Mutating an antibody Fv against aspartate 1-decarboxylase

An isoleucine in a loop of bacterial aspartate 1-decarboxylase stood out at this binding site, with several heavy-chain residues gathered around it. Nearby lay charged strand residues and polar loops.

Target sequence: MTISMLQSKIHRATVTDANLNYVGSITIDEELIKKAGMLEFQKVDILDINNGERFSTYIIKGKKGEICLNGAAARKVCIGDLVIIVSYAQMSTDEALNFKPKIVHVNSKNEALE

Starting Fv: VH: EVQLVESGGGLVQPGGSLRLSCAASEFTFSKYKMSWVRQAPGKGLEWVSVIDNKGNTYYADSVKGRFTISRDNSKNTLYLQMNSLRAEDTGVYYCARNFARYFDYWGQGTLVTVSS VL: DIQMTQSPSSLSASVGDRVTITCQASQDVGYGLNWYQQKPGKAPKLLIFDASERQTGVPSRFSASGSGTDFTFTISSLQPEDIATYYCHQIDLLRATFGQGTRLEIK

Predicted structure:
Amino acid sequence: MTISMLQSKIHRATVTDANLNYVGSITIDEELIKKAGMLEFQKVDILDINNGERFSTYIIKGKKGEICLNGAAARKVCIGDLVIIVSYAQMSTDEALNFKPKIVHVNSKNEALE
Amino acid sequence: EVQLVESGGGLVQPGGSLRLSCAASEFTFSKYKMSWVRQAPGKGLEWVSVIDNKGNTYYADSVKGRFTISRDNSKNTLYLQMNSLRAEDTGVYYCARNFARYFDYWGQGTLVTVSS
Amino acid sequence: DIQMTQSPSSLSASVGDRVTITCQASQDVGYGLNWYQQKPGKAPKLLIFDASERQTGVPSRFSASGSGTDFTFTISSLQPEDIATYYCHQIDLLRATFGQGTRLEIK
């Protein structure tokens, strides 16, 4: 039996832009993608903790400090909102027993704290 | 340079109403949360209200039910409708731009005086 | 609501002195504490965000530190133009609270 487990998250990142005129995605600082163990084009959930919105999109690599919501998702956030970016992985219940998710904490510049 | 210019302050009797405006320029106004912060004479700063890009609003308990924050993104303008004014509402009202967990830009303020 | 308590409420110091102001939050705010300067008759200005990060254009004599509930703001060598009231501040997602302010005067 396989279940969906929290794989990783980027916790309380600051939205730096919101672009309606681009294909739906989230642009994320490439260094954060690496530290979180995420991949470009990976499906992620976005939780805006300021307004309570939750939606899914996919990752595009971005520049240092960049967290940009593109396409329809741009309507769901303000620049400066705090978001949680979450990935899930499918695994067996046996794999899940020892699995540890990766949590990346950031400051308001979207720099990893650790 | 980000600019925020408040207007609409003045003298009003208790129970009266005023509408404040904040004209925004040099940034994409529609993409930001905006707040009102006030300061009674000789006193500290008190947050009043915030509005997001979707029109969701939040208020300090001291003004809830009496004040209404709004925005017109086509005019780059933030508003505060103040009804049922009281003497303790007297002060300078600032508009401020929200970013992350702080206010990065402030206007110069507009004075509201509530007295009989 | 999170209460912010500043000490001292007022302070007088000489040019060149080291000035220290503290702020205590009633709940853990992590690094989410900011410092504003308000000169007489002027709007507040952001000096420090995220407990210790200087805003662009803020002189290096201004610094701050702390996390959780206890925070410190320091002016390393007081200048005449630093006459102001200083406020600590936090936003709990959408709701904001300020300390009561510290009025700084030059002897």

HC and LC denote the binder's heavy and light chains, and numbering is sequential along each chain shown. All structures and binding changes here were computational predictions, not experimental observations. Each step mutated the working design, the best one so far, and was compared with it.

Step 1 made LC L93->F in CDR-L3, where the leucine lay against target I49 and its backbone hydrogen-bonded to target N50. The predicted classification was affinity-neutral, and the mutation was dropped. The ring kept those contacts and reached target R12, but extra contact brought no evident benefit.

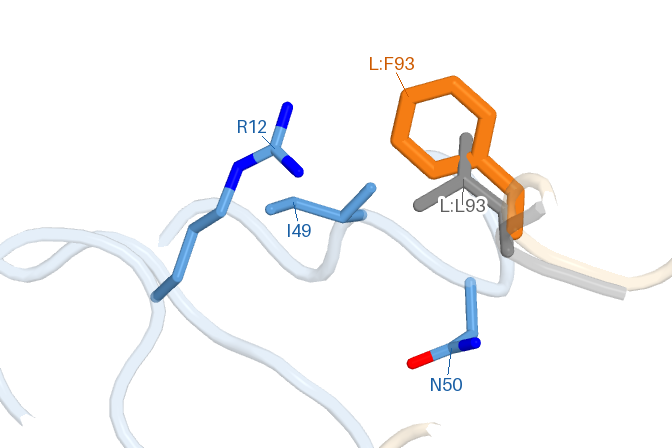
LC L93->F near target R12, I49 and N50, with the old side chain gray, the new one orange and target residues blue. Dashes in these pictures mark polar contacts in a single prediction; the text goes by what most predictions agree on, which may be fewer bonds.

Step 2 combined HC Y32->I, F99->T and Y102->G with LC F49->S. HC Y32 (CDR-H1) had rested on target I79, and HC F99 (CDR-H3) on target T14, I79 and G80. HC Y102 grazed target S108, while the framework residue LC F49 covered target S108 and K109. These mutations were predicted to strongly disfavor binding and were discarded. No reliable complex emerged, perhaps because replacing so many aromatic rings removed too much packing surface.

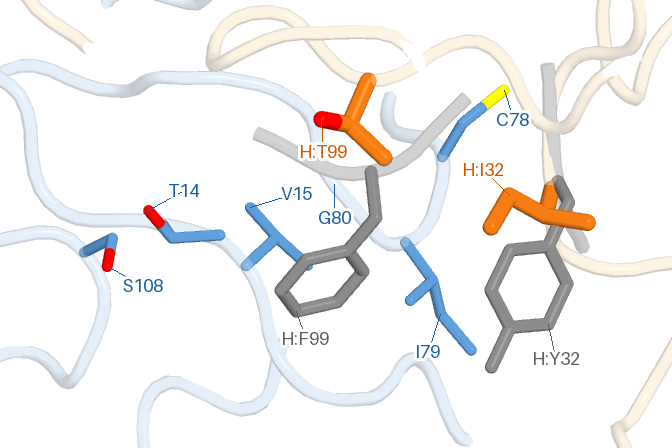
HC F99->T and Y32->I near target T14, I79 and G80.

Step 3 made LC E53->L in CDR-L2, where the glutamate formed a salt bridge with target K109. Introducing it increased predicted affinity, so it joined the working design. The leucine settled against target N107. An exposed salt bridge often contributes little because water competes for both charges, so nonpolar packing may have been worth more.

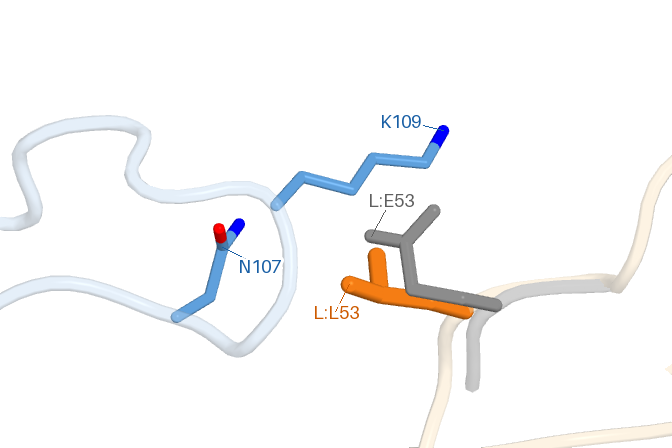
LC E53->L near target N107 and K109.

Step 4 combined HC Y32->W, K54->Y and A100->R with LC D50->L. Beforehand, HC Y32 touched target I79, HC K54 paired with target E53, HC A100 shared a backbone hydrogen bond with target G80, and LC D50 hydrogen-bonded to target S108. This form was predicted to perform far worse than the working design and was rejected. Its placement was uncertain, so crowding by arginine and loss of polar partners remained only possible explanations.

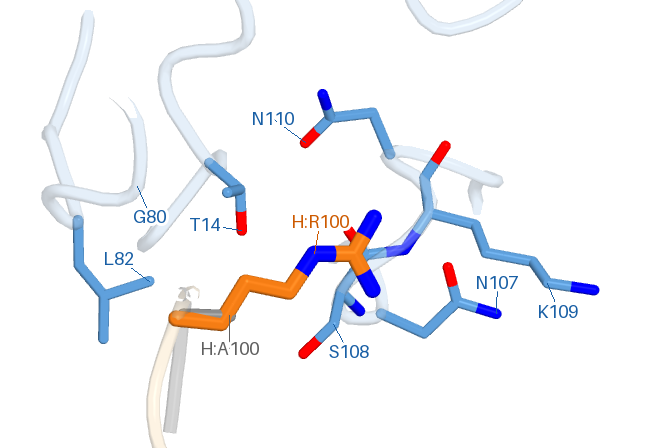
HC A100->R overlaid on the working design's pose, near target T14, G80, L82 and S108.

Step 5 combined HC K31->R and N53->H with LC G30->E and L94->Y. HC K31 had engaged target D17, A18 and I79, and HC N53 target V77 and C78. LC G30 had no lasting contact, and LC L94 brushed target N50. The set was classified as affinity-reducing in the prediction and left behind. Arginine and histidine found backbone hydrogen bonds around target A74, R75 and V77, tyrosine bonded to the target N50 backbone, and glutamate found no partner. These gains may not have repaid the lost target D17 salt bridge and A18 hydrogen bond.

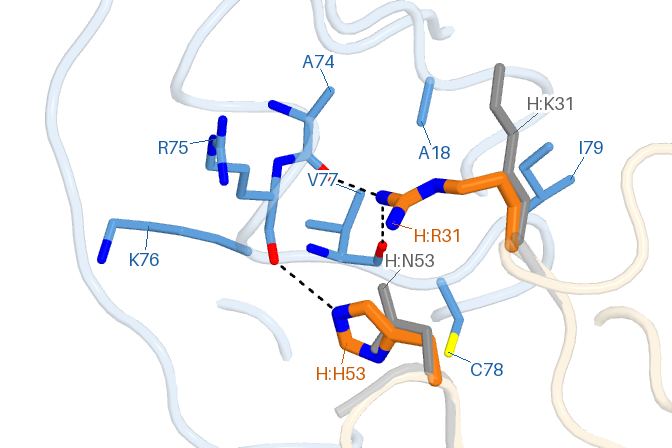
HC K31->R and N53->H near target A74, R75, V77 and I79.

Step 6 combined HC K33->R and K54->R with LC Y31->F and L94->N. HC K33 had touched target C78 and paired with target D81, and HC K54 with target E53. LC Y31 lacked a steady partner, and LC L94 grazed target N50. Together the mutations favored binding in the model, and all were carried forward. Both salt bridges survived, HC R33 also reached target N50, LC F31 lay against target N107 and L113, and LC N94 hydrogen-bonded to the target N50 backbone. Adding contacts while preserving charge pairs probably helped, though no mutation could be credited alone.

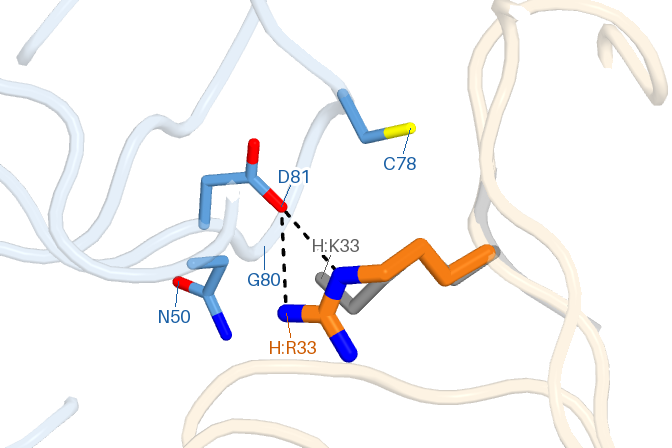
HC K33->R near target N50, C78, G80 and D81.

Step 7 combined HC Y58->D and R101->E with LC G32->R. HC Y58 had skimmed target N50, HC R101 lay on target L82 near the like-charged target R12, and LC G32 had no steady contact. Introducing the set raised predicted affinity, and it entered the working design. HC E101 now formed a salt bridge with target R12, plausibly turning repulsion into attraction. LC R32, although itself near that positive charge, touched target L82 and hydrogen-bonded to target S108 and the backbones of target R12 and V106. HC D58 had no stable partner, and LC N94 gained a hydrogen bond to target N50 as LC L93 lost its own.

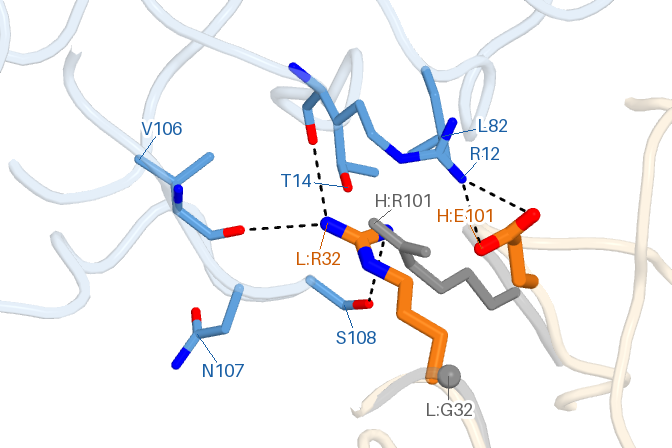
LC G32->R and HC R101->E near target R12, L82, V106 and S108.

Step 8 combined HC N56->S with LC F49->H and D50->E. HC N56 had brushed target N51, LC F49 covered target S108 and K109, and LC D50 hydrogen-bonded to target S108. This form performed worse in the prediction and was set aside. Serine made no lasting contact. Histidine and glutamate both bonded to target S108, but the ring's packing disappeared, as did the contacts of LC F31 and the bond from LC R32 to target R12. The changes apparently unsettled their neighbors.

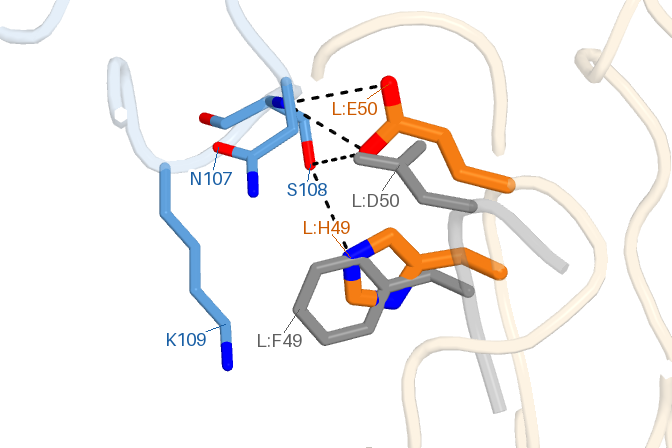
LC D50->E and F49->H near target N107, S108 and K109.

Step 9 combined HC R33->K with LC R32->G and N94->G. HC R33 had spanned target N50, C78, G80 and D81, LC R32 reached target R12, L82, V106 and S108, and LC N94 held target N50. The predicted classification was affinity-reducing, so the working design stood. Lysine retained only target C78 and D81, and neither glycine made steady contact, suggesting that the lost hydrogen bonds and packing mattered collectively.

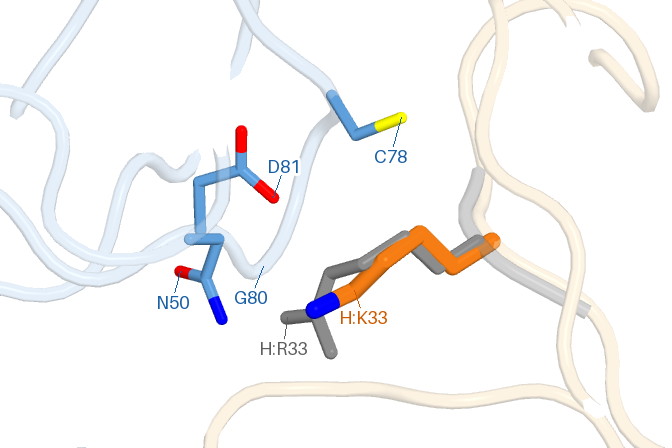
HC R33->K near target N50, C78, G80 and D81.

Step 10 made HC F99->Y, at the ring lying on target T14, I79 and G80. The mutation had a neutral influence on predicted binding and was not kept. Tyrosine packed the same way, so the hydroxyl seemed tolerated, although LC R32 lost its bond to target S108.

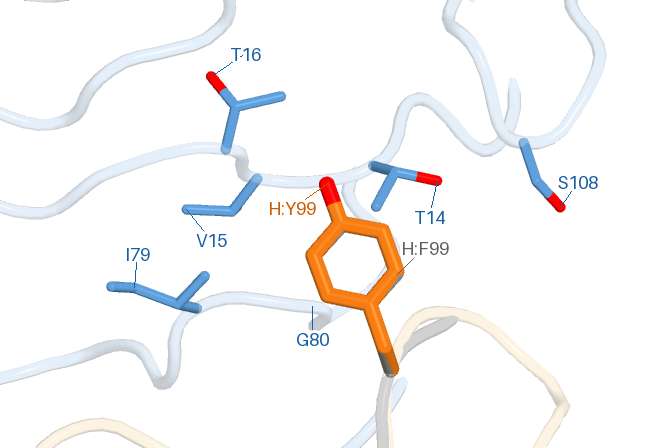
HC F99->Y near target T14, I79 and G80.

Step 11 combined HC K31->N and D52->K with LC L53->G. By then HC K31 held only target I79, while HC D52 grazed target N51 and C78, and LC L53 touched target N107. Introducing these sharply decreased predicted affinity, and they were abandoned. Asparagine preserved the target I79 contacts and lysine reached target N50, but glycine left target N107, and LC R32 and F49 lost contacts with target S108. A looser hold on that loop may have contributed.

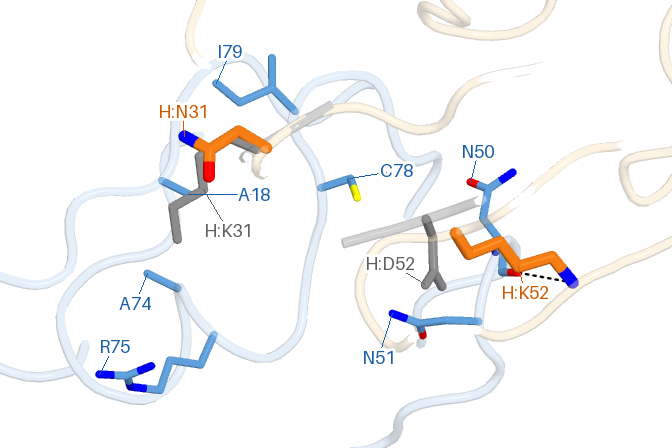
HC K31->N and D52->K near target N50, N51, C78 and I79.

Step 12 combined HC K31->Y, F99->A and A100->N. These positions had touched target I79, with HC F99 also covering target T14 and G80, and HC A100 bonding to the target G80 backbone. This form was predicted to perform far worse and was discarded. The model could not place it reliably. Removing the central ring was a plausible cause, but was not isolated.

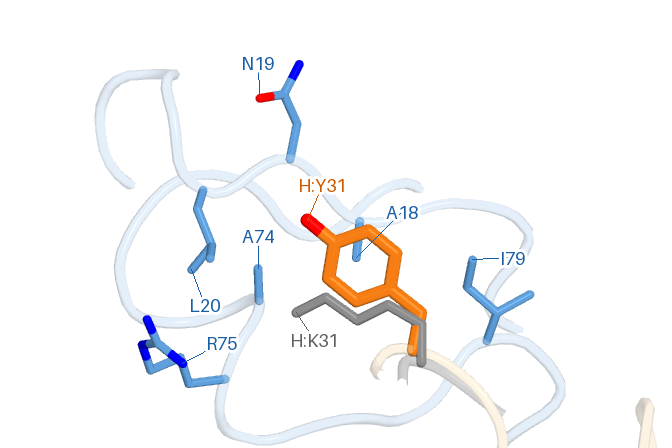
HC K31->Y near target A18, A74, R75 and I79.

Step 13 combined HC Y32->Q, F99->M and Y102->F, whose original rings touched target I79, the target T14/I79/G80 patch and, faintly, target S108, respectively. The set was classified as strongly affinity-reducing in the model and rejected. Glutamine and phenylalanine kept their predecessors' contacts, but methionine reached only target G80. HC A100 gained packing on target D81 and L82, while HC R33 lost its bond to target G80. A flexible chain probably covered this patch less well than a ring.

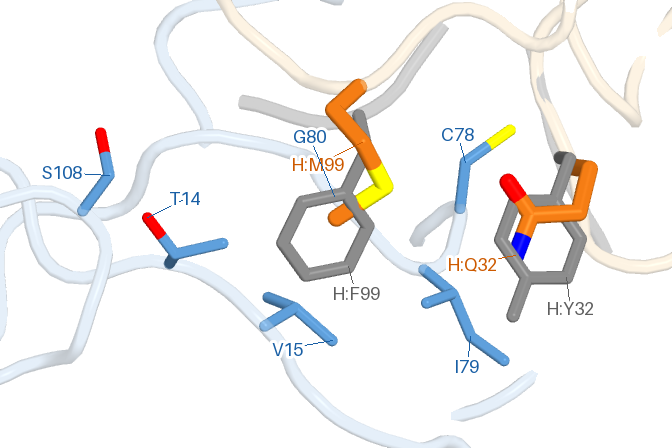
HC F99->M and Y32->Q near target T14, I79 and G80.

Step 14 made HC Y32->F, where the tyrosine rested on target I79. Its predicted influence on binding was neutral, and tyrosine stayed. Phenylalanine kept the contact, suggesting that the hydroxyl was dispensable.

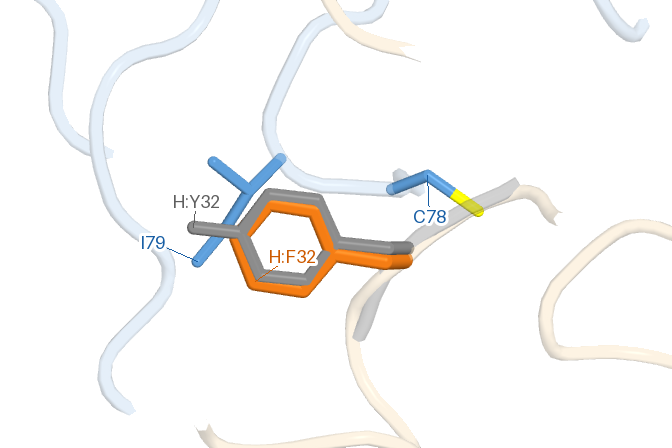
HC Y32->F near target C78 and I79.

Step 15 combined HC K31->R and R33->Q with LC D50->S. The old residues had engaged target I79, the target N50/C78/G80/D81 group and target S108, respectively. Introducing the set greatly lowered predicted affinity, and it was dropped. HC R31 again bonded to the target A74 and V77 backbones, but glutamine kept only target C78, and serine only one of aspartate's interactions, a hydrogen bond to target S108. LC F31 and R32 also shed contacts. Losing the target D81 salt bridge probably compounded these losses.

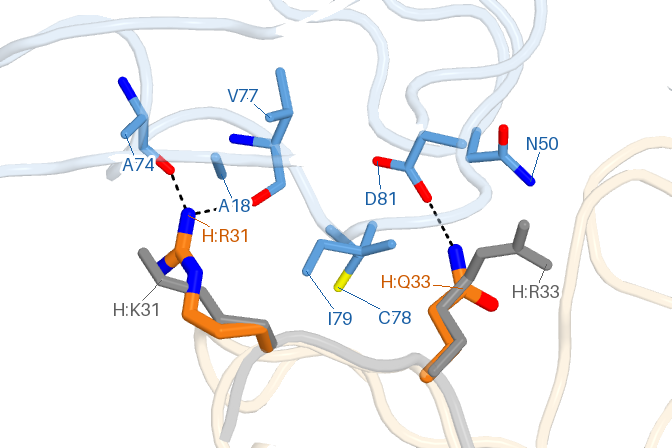
HC K31->R and R33->Q near target A74, V77, C78 and D81.

Step 16 combined HC Y32->W and R33->N with LC F31->L and R32->L. HC Y32 had touched target I79, HC R33 the group around target D81, LC F31 target N107 and L113, and LC R32 target R12, L82, V106 and S108. This form performed far worse in the prediction and was not kept. Tryptophan still met target I79, but asparagine replaced the salt bridge with a hydrogen bond, and the leucines merely grazed target L113 and R12. The shorter side chains probably lacked the necessary reach and chemistry.

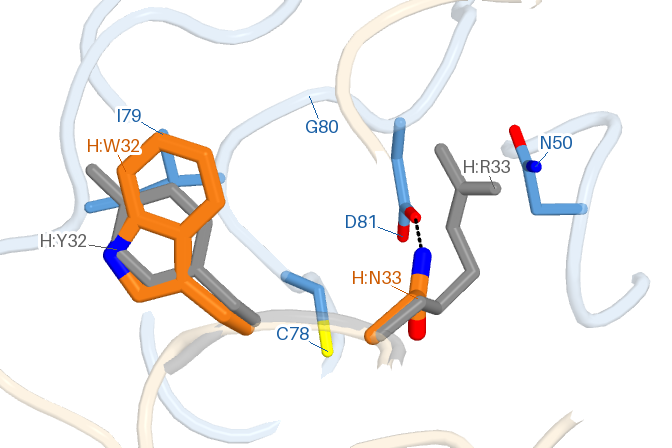
HC R33->N and Y32->W near target N50, C78, I79 and D81.

The best design was the one from step 7, with a confidently modelled interface and far better predicted binding than the start. It carried HC K33->R, K54->R, Y58->D and R101->E, and LC Y31->F, G32->R, E53->L and L94->N. Of these, only LC E53->L was tested alone.

Final Fv: VH: EVQLVESGGGLVQPGGSLRLSCAASEFTFSKYRMSWVRQAPGKGLEWVSVIDNRGNTDYADSVKGRFTISRDNSKNTLYLQMNSLRAEDTGVYYCARNFAEYFDYWGQGTLVTVSS VL: DIQMTQSPSSLSASVGDRVTITCQASQDVGFRLNWYQQKPGKAPKLLIFDASLRQTGVPSRFSASGSGTDFTFTISSLQPEDIATYYCHQIDLNRATFGQGTRLEIK

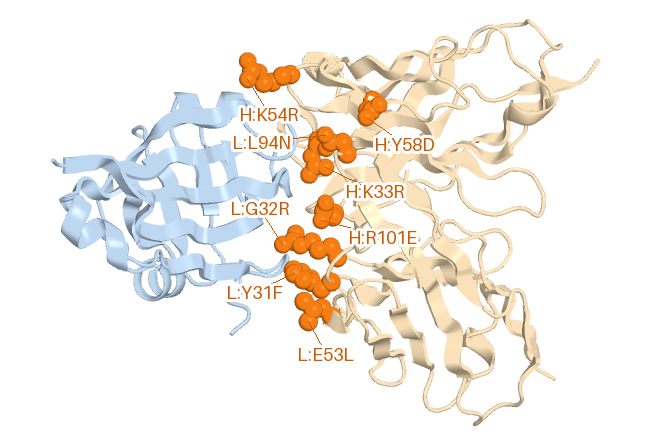
The final complex, with the target pale blue, the binder pale orange and side chains that differ from the start as orange spheres.

Overall, the predictions favored phenylalanine or tyrosine at HC 32 and 99 around target I79, flanked by backbone hydrogen bonds from HC K31 and A100. They favored complementary charges, with HC R33 facing target D81, HC R54 facing target E53 and HC E101 facing target R12. Along target V106 to L113, they favored nonpolar packing from LC F31, F49 and L53 and hydrogen bonds from LC R32 and D50, while LC N94 suited target N50. They disfavored combinations that removed the ring at HC 99, neutralized HC 33, shortened LC R32 or traded away packing near target S108, and extra contacts alone did not ensure better predicted binding.